# Tuning an antibody against a small heat shock protein domain

The target is an SHSP domain-containing protein from unclassified Elusimicrobiota: MRDNIYNTLDTFLEGRRPQSDTDYAAEWIPEADVAEDKDGFTVYVALPGVKREAIETEIKENILIISGRKALSPEVQKLLVRQEITTGRFYRAFKIGVQVRSSAVRASLKDGVLEVRLPKSEEAKPNKILIS

The starting binder is an antibody Fv: VH: EVQLQESGPSLVKPSQTLSLTCSVTGDSRNPLMWSWIRKFPGNKLEYMGYILRFGYRAYHPSLKSRISITRDTSKNQYYLQLNSVTTEDTATYYCASDLLSVWGAGTTVTVSS VL: DIVLTQSPATLSVTPGDSVSLSCRASQSVYNMLHWYQQKSHESPRLLIKYASTLLSGIPSRFSGSGSGTDFTLSINSVETEDFGMYFCQQDSSSPYTFGGGTKLEIK

This is the structural model for those sequences.
């Protein structure tokens, strides 16, 4: 018997992109983990070396969008003898299968990991009747 | 205000490729999601697939071997290709944006000899 | 795939009547359930999103309720412009699916 919890998150962006695009094409796609509990979702996005001001986080129509640009300073770029760490524009998006409370979404960056908390909306939970 | 209009052939022969264009008019809107939906005779609707602002595409599993959704942002146009059509692909085709809040007028495509 | 079953298939009413249209999902879609109206020779129009949120410009006689698997669209005092097809749609789990529709027609 399968647990229906795994059906509440629809992840449409995985590793490889199906087709390159024009103005918004990402040069790399950050890796991410997603966790769910009874109250919401937490998304962990690996953004090593990316400064907070270079990250944009947006939620629209229950889609979480994480985008930005990872760049090296011109001084460091001139001194590189080997570069394996990907730089440039990045983009990741998640379609959430349970309505989230957009006004309560919070994000923090620590140790190169962006943590985004997405609480489920109260309309997505059983109603509680208040007696005054 | 954003407006959508589908265009393409009204008649396609079996085994050919159906190609449709969704043209977007109105000021510089850049919706997050563009979807293609079709309505069969008998009022059954099918969510065919979509393309996100950043190029990710998702397709209905029954169509994924023959469908392609693409775009040209410089022309503000979105495209549907459906390969190897049969008479069962006869339907009215709609494009829609975001949470299907804006729909095109629809274009009826008949597949027959 | 999540199947959405709408009932009744056809509902014949006189203007002024109040009606309720049912949509049942084969598994929970939480509140990720949306309602559309399609009149003859027109495109679908989104009426209600997330089960109960009425879109701007839609008359207040329309309302939506439900969560999980059982959903209802209500029209208080049907007007002549309300006749047509009504569809529910879920986007909780891929593939996204529509119900079979309810035809609201004049008696």
């Amino acid at each position: 018997m399968r647990d229906n919890i795994y059906n509440t998150l629809d992840t449409f962006l995985e590793g490889r992109r199906p087709q390159s695009d024009t103005d918004y094409a990402a040069e790399w796609i950050p890796e991410a983990d997603v966790a769910e509990d009874k109250d919401g979702f937490t998304v962990y996005v690996a953004l090593p070396g990316v400064k907070r001001e270079a990250i944009e986080t947006e939620i629209k129509e229950n889609i979480l969008i994480i985008s930005g640009r990872k760049a090296l300073s011109p001084e460091v770029q001139k001194l590189l003898v080997r570069q394996e760490i990907t730089t440039g524009r990045f983009y990741r998006a998640f379609k959430i299968g349970v309505q989230v409370r957009s006004s309560a979404v919070r994000a923090s960056l620590k140790d190169g990991v962006l943590e985004v908390r997405l609480p489920k909306s109260e309309e997505a939970k059983p109603n509680k009747i208040l007696i005054s | 205000e954003v407006q959508l209009q589908e265009s393409g052939p009204s008649l396609v022969k079996p085994s050919q490729t159906l190609s449709l264009t969704c043209s977007v008019t109105g000021d510089s809107r850049n919706p997050l999601m563009w979807s293609w939906i079709r309505k069969f005779p008998g009022n059954k609707l099918e969510y065919m697939g979509y393309i996100l602002r950043f190029g990710y595409r998702a397709y209905h599993p029954s169509l994924k071997s023959r469908i392609s959704i693409t775009r040209d942002t410089s022309k503000n146009q979105y495209y549907l290709q459906l390969n190897s059509v049969t008479t069962e692909d006869t339907a009215t085709y709609y494009c829609a944006s975001d949470l299907l809040s804006v729909w095109g007028a629809g274009t009826t495509v008949t597949v027959s000899s | 795939d999540i199947v959405l079953t709408q009932s009744p298939a056809t509902l014949s009413v006189t203007p002024g009547d109040s009606v309720s249209l049912s949509c049942r999902a084969s598994q929970s879609v939480y509140n990720m359930l949306h309602w559309y109206q399609q009149k003859s020779h027109e495109s679908p129009r989104l009426l209600i999103k997330y089960a109960s949120t009425l879109l701007s410009g839609i008359p207040s006689r329309f309302s939506g309720s439900g969560s999980g698997t059982d959903f209802t669209l209500s029209i208080n005092s049907v007007e002549t412009e309300d006749f047509g097809m009504y569809f529910c749609q879920q986007d909780s789990s891929s593939p996204y699916t529509f119900g079979g529709g309810t035809k609201l027609e004049i008696k």

The heavy chain meets the target's strands, where hydrophobic Ile63, Ile65 and Tyr91 lie near charged Glu58, Lys60 and Glu61. The light chain covers target Lys95 and the loop from Gly97 to Gln99. Numbering is sequential along each chain.

Every structure and binding outcome here is computed rather than measured.

## Trial 1

Is light-chain Tyr30→Asn + Lys49→Phe predicted to bind more strongly, more weakly or about the same?

Result: About the same, so the starting design remains the current lead. In CDR-L1, Asn30 keeps tyrosine's contact with target Val98 and adds a hydrogen bond to the Gly97 backbone. Light-chain Ser92 loses its own bond there, perhaps cancelling the gain. Framework position 49 gives up only a glancing contact with target Glu61.

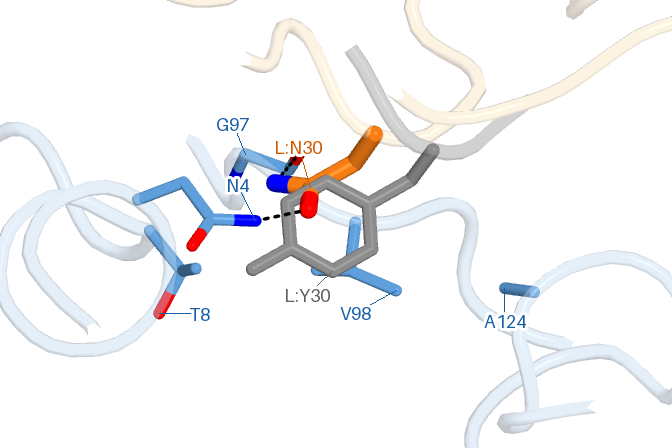
Light-chain Tyr30→Asn, with the old side chain gray, the new one orange, and target residues including Gly97 and Val98 blue. The close-ups each come from a single predicted structure, whose polar contacts are dashed; some don't hold up in repeat predictions, and the text doesn't count them.

## Trial 2

True or false: heavy-chain Leu52→Ala + Arg57→Pro weakens predicted binding?

Result: True, by a wide margin. In the current lead's CDR-H2, Leu52 grazes target Ile63 and Arg57 forms a salt bridge with target Asp21. The variant cannot be placed reliably. Proline removes a charge and restricts the backbone, while alanine may leave a cavity, so either could be responsible.

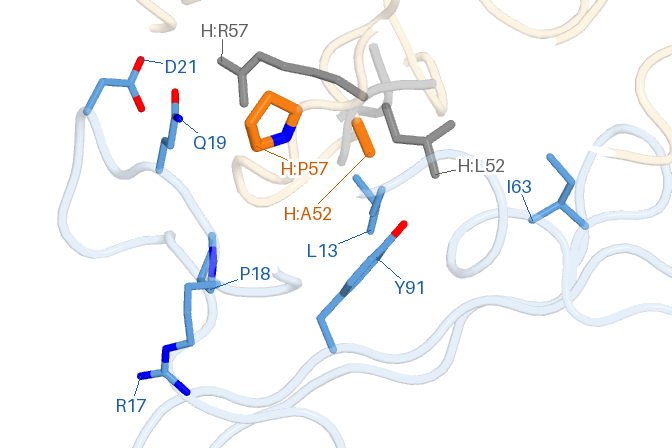
Heavy-chain Leu52→Ala + Arg57→Pro, with target Asp21, Ile63 and Tyr91.

## Trial 3

Will heavy-chain Leu52→Met + light-chain Asn31→Asp let the antibody engage the target more strongly?

Result: No, predicted binding is far weaker. Asn31 in CDR-L1 normally hydrogen-bonds to target Gln99 and rests against Glu123 and Ala124. Aspartate might repel that glutamate, but no dependable pose emerges, and the methionine replacing Leu52 near target Ile63 may also contribute.

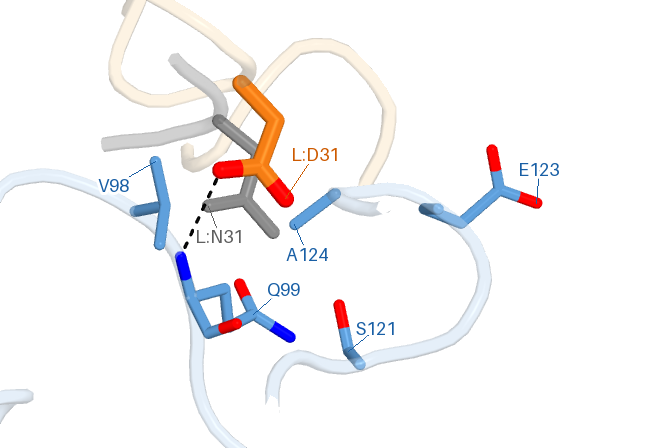
Light-chain Asn31→Asp, with target Gln99, Glu123 and Ala124.

## Trial 4

Could heavy-chain Asn30→Ala + light-chain Asp91→Glu boost affinity?

Result: No, modelled binding stays about level. In CDR-L3, the longer Glu91 preserves the salt bridge to target Lys95 and also packs against it. The pose shifts, heavy-chain Tyr50 reaches the same lysine, and heavy-chain position 30 loses a faint contact with target Tyr24. The extra packing brings no evident benefit, and neither mutation is kept.

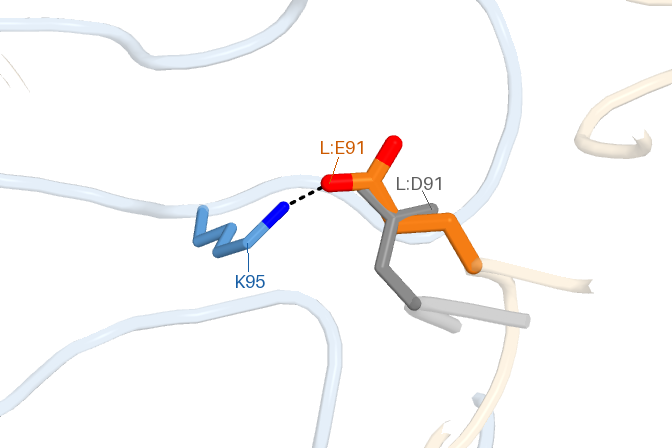
Light-chain Asp91→Glu beside target Lys95.

## Trial 5

What is the expected affinity change for heavy-chain Ile51→Pro + light-chain Tyr30→Ile?

Result: A large predicted decrease, with no trustworthy pose. Ile51 has no lasting target contact, but proline could distort CDR-H2 from within. Tyr30 lies against target Val98. Its ring seemed dispensable in trial 1, which casts suspicion on the proline, although branched isoleucine may also fit poorly.

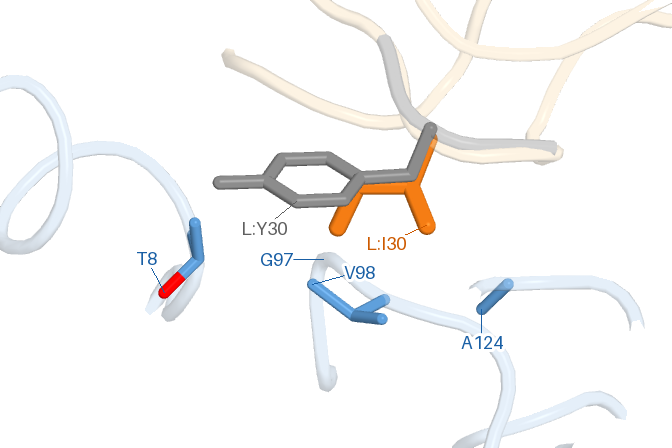
Light-chain Tyr30→Ile overlaid on the earlier pose, with target Gly97 and Val98.

## Trial 6

Where does light-chain Asn31→Tyr + Tyr96→Ile belong: stronger binder, weaker binder or no change?

Result: A much weaker binder in the prediction. A bulky ring may not fit where Asn31 bonds to target Gln99, and CDR-L3 loses the Tyr96 ring that brushes target Lys95. With the variant's placement uncertain, both explanations are tentative.

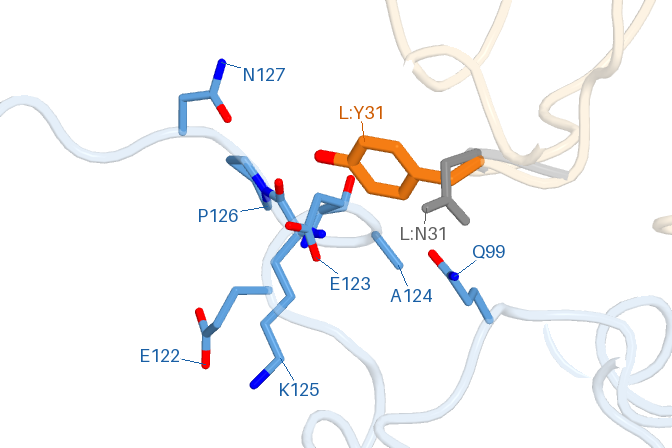
Light-chain Asn31→Tyr overlaid on the earlier pose, with target Gln99, Glu123 and Ala124.

## Trial 7

True or false: heavy-chain Met33→Thr + Phe54→Pro weakens predicted binding?

Result: False. Predicted binding strengthens, and this becomes the current lead. Where Met33 only skimmed target Ile63, Thr33 contacts and hydrogen-bonds to target Glu61. Pro54 keeps phenylalanine's contact with target Tyr91 and adds Ile65.

The pose shifts, and CDR-H1 gains backbone hydrogen bonds from Arg29 and Asn30 to target Lys60, and from Leu32 to target Glu61. The smaller side chains may let the loops settle closer, though neither can be credited alone.

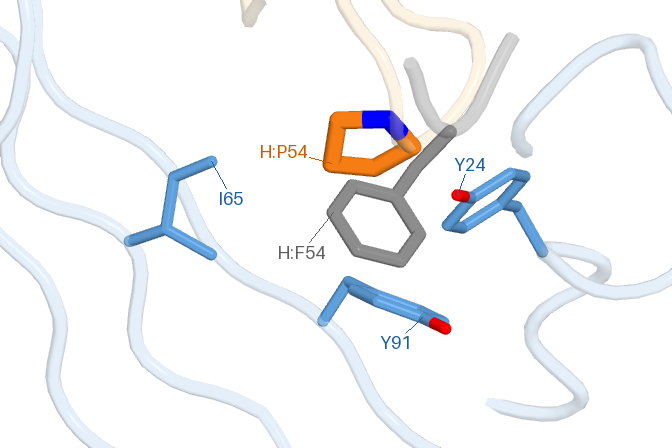
Heavy-chain Phe54→Pro, with target Tyr24, Ile65 and Tyr91.

## Trial 8

Will heavy-chain Leu99→Glu + light-chain Tyr50→Leu give the antibody a stronger hold?

Result: No, the computed hold is much weaker. Leu99 in CDR-H3 sat against target Glu61, whereas Glu99 pairs with target Lys95 and touches Ile63. In CDR-L2, position 50 trades target Gln99 for Gly97. The antibody moves and loses the CDR-H1 backbone bonds gained in trial 7, possibly because the new acid avoids target Glu61.

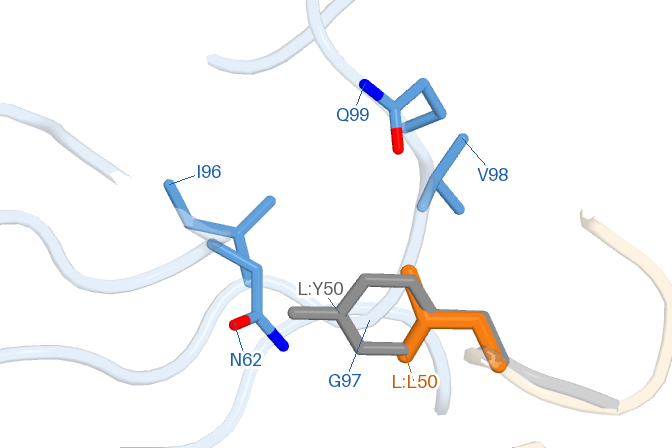
Light-chain Tyr50→Leu, with the old binder overlaid on the new pose near target Gly97 and Gln99.

## Trial 9

Could heavy-chain Leu52→Thr + Ala58→Glu raise affinity?

Result: No, predicted binding falls sharply, and no convincing pose appears. In the current lead, Leu52 packs against target Ile63, while Ala58 has no stable contact. Shorter, more polar threonine may cover that hydrophobic spot poorly, although this trial cannot separate its effect from the added charge.

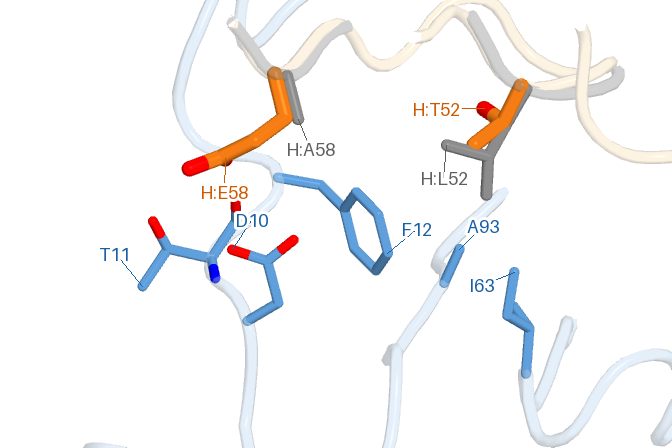
Heavy-chain Leu52→Thr + Ala58→Glu overlaid on the earlier pose, with target Phe12, Ile63 and Ala93.

## Trial 10

What affinity change is expected from heavy-chain Leu32→Ile + light-chain Ser93→Arg?

Result: A predicted increase, and both mutations join the current lead. Ile32 retains leucine's packing against target Lys60, Ile63 and Ile65, and exchanges the backbone bond to Glu61 for packing. Ser93 hardly reached target Asn7, but the long, positive Arg93 forms a salt bridge with target Asp3.

Heavy-chain Asp98 and light-chain Lys49 also gain salt bridges, to target Lys60 and Glu61 respectively. Better charge pairing may outweigh heavy-chain Thr33 losing its contacts with that glutamate.

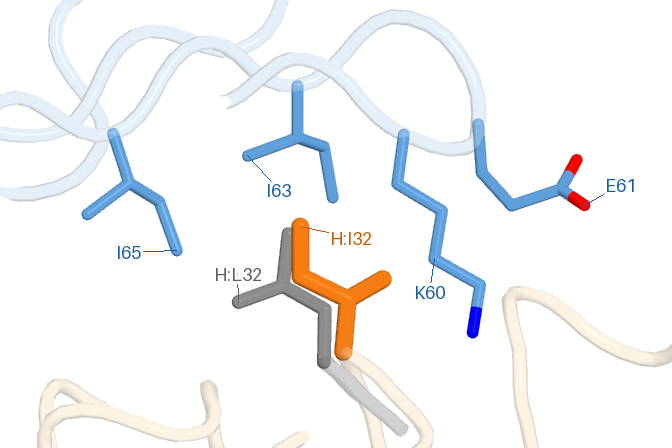
Heavy-chain Leu32→Ile, with target Lys60, Glu61, Ile63 and Ile65.

## Trial 11

Stronger, weaker or unchanged: which describes heavy-chain Tyr56→Phe + Ala58→Glu?

Result: Stronger predicted binding, making this the current lead. Tyr56 touched target Leu9, Pro18 and Tyr91 and hydrogen-bonded to the Tyr91 backbone. Without the hydroxyl, Phe56 nestles among target Phe12, Ile29, Tyr91, Arg92 and Ala93, a largely hydrophobic patch that plausibly suits a bare ring.

Heavy-chain Glu58 only grazes target Thr11 and Phe12, so Phe56 is the likelier contributor. Tolerance of the glutamate here also points toward Leu52→Thr as the problem in trial 9.

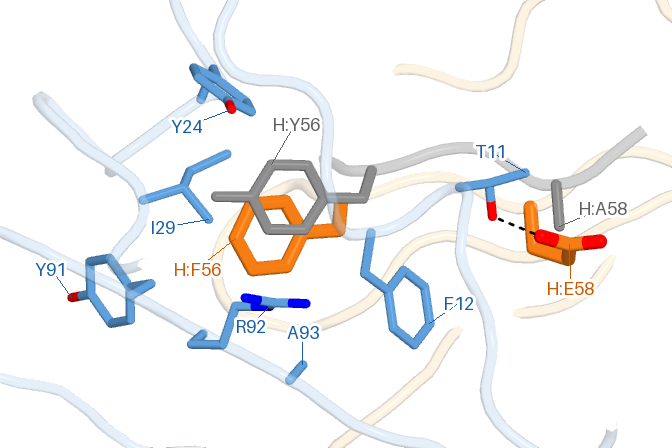
Heavy-chain Tyr56→Phe + Ala58→Glu, with target Phe12, Ile29, Tyr91, Arg92 and Ala93.

## Trial 12

True or false: light-chain Lys49→Tyr + Tyr50→Thr weakens modelled binding?

Result: True, and greatly. Neutral Tyr49 loses lysine's salt bridge to target Glu61, while the smaller Thr50 still touches target Gln99. Heavy-chain Asp98 also loses its bridge to target Lys60. New hydrogen bonds from heavy-chain Ile32 and Thr33 to target Glu61 apparently cannot compensate.

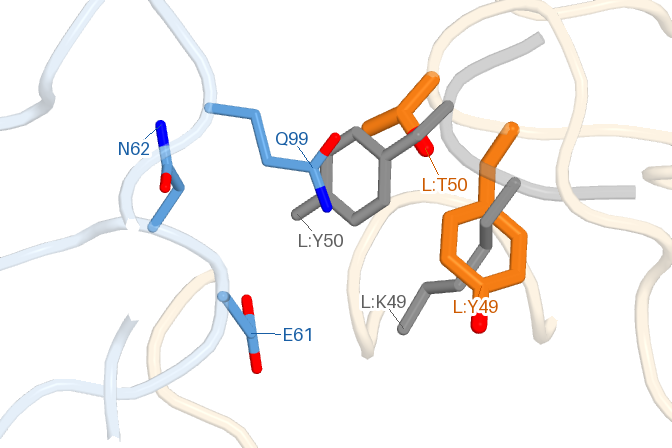
Light-chain Lys49→Tyr + Tyr50→Thr, with target Glu61, Asn62 and Gln99.

## Trial 13

Will heavy-chain Pro31→Leu + Pro54→Ala make the antibody bind more tightly?

Result: No, it is predicted to bind far less tightly. Position 31 merely brushes target Lys60 either way. Ala54 keeps target Tyr91 but loses Ile65, and as the pose shifts, heavy-chain Ile32 loses its packing against target Glu61 and Ile65. Removing the prolines may loosen both loops as well as uncovering hydrophobic surface.

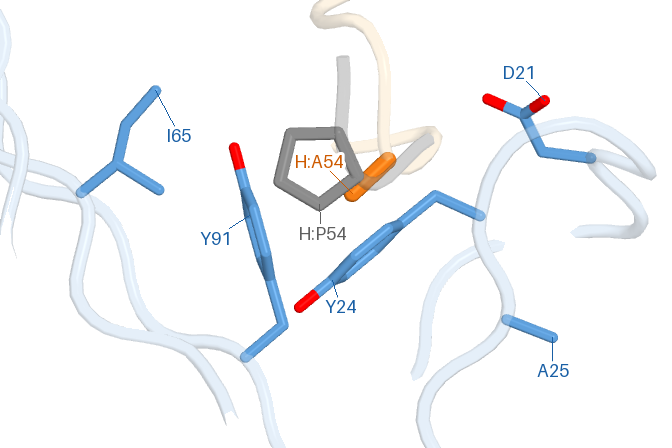
Heavy-chain Pro54→Ala, with target Tyr24, Ile65 and Tyr91.

## Trial 14

Could heavy-chain Leu99→Trp + light-chain Arg93→Lys improve affinity?

Result: No, computed binding drops steeply. Trp99 keeps leucine's contact with target Glu61, bonds to its backbone and reaches Ile63 and Lys95. Light-chain Lys93 touches target Asn7, whereas Arg93 has no persistent contact in the current lead.

However, heavy-chain Asp98 and light-chain Lys49 lose their salt bridges, and light-chain Met32 leaves target Asn62. The large ring may disrupt neighbors worth more than its own new contacts.

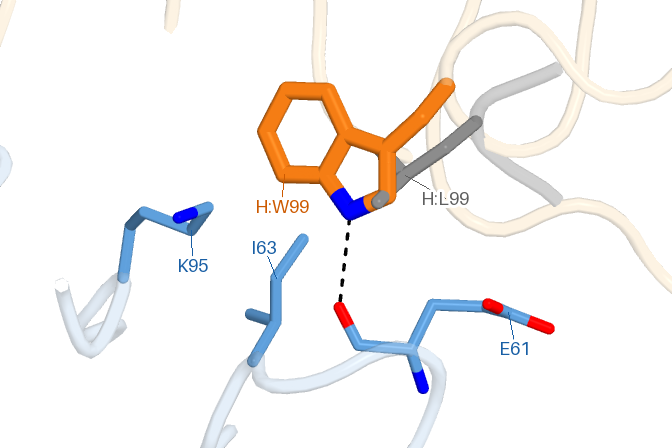
Heavy-chain Leu99→Trp, with target Glu61, Ile63 and Lys95.

## What this target wants

The best design comes from trial 11 and is predicted to bind far better than the start. It carries heavy-chain Leu32→Ile + Met33→Thr + Phe54→Pro + Tyr56→Phe + Ala58→Glu and light-chain Ser93→Arg.

Its sequence is: VH: EVQLQESGPSLVKPSQTLSLTCSVTGDSRNPITWSWIRKFPGNKLEYMGYILRPGFREYHPSLKSRISITRDTSKNQYYLQLNSVTTEDTATYYCASDLLSVWGAGTTVTVSS VL: DIVLTQSPATLSVTPGDSVSLSCRASQSVYNMLHWYQQKSHESPRLLIKYASTLLSGIPSRFSGSGSGTDFTLSINSVETEDFGMYFCQQDSRSPYTFGGGTKLEIK

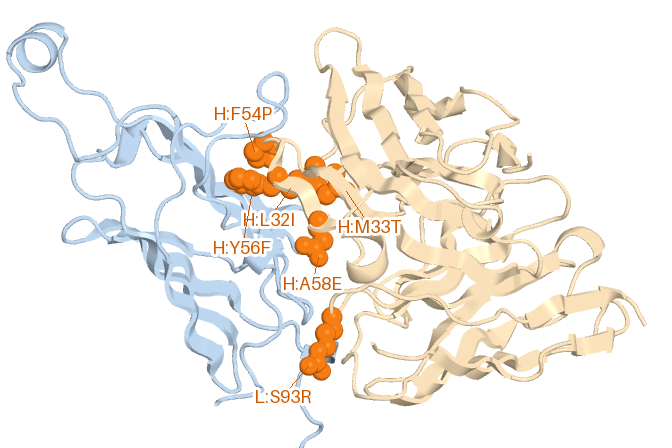
The final complex, with the target pale blue, the binder pale orange and side chains that differ from the start as orange spheres.

Because the mutations came in pairs, individual preferences remain inferences. On the heavy chain, the predictions favor hydrophobic side chains: Ile32 over target Ile63 and Ile65, compact Pro54 against target Ile65 and Tyr91, and Leu52 and aromatic Phe56 beside target Phe12. CDR-H1 adds backbone hydrogen bonds to target Lys60.

They also favor complementary charges, with heavy-chain Asp98 facing target Lys60, light-chain Lys49 facing target Glu61, and an acid at light-chain position 91 facing target Lys95. The target's Gly97 to Gln99 loop suits a small, neutral hydrogen-bonding residue at light-chain position 31, with packing from light-chain Met32 and Tyr50.

The predictions argue against replacing heavy-chain Leu52 or light-chain Asn31, placing proline at heavy-chain position 51 or 57, and swapping heavy-chain Leu99 for an acid or a bulky ring. New contacts appear most useful when the existing salt bridges and the backbone bonds to target Lys60 survive.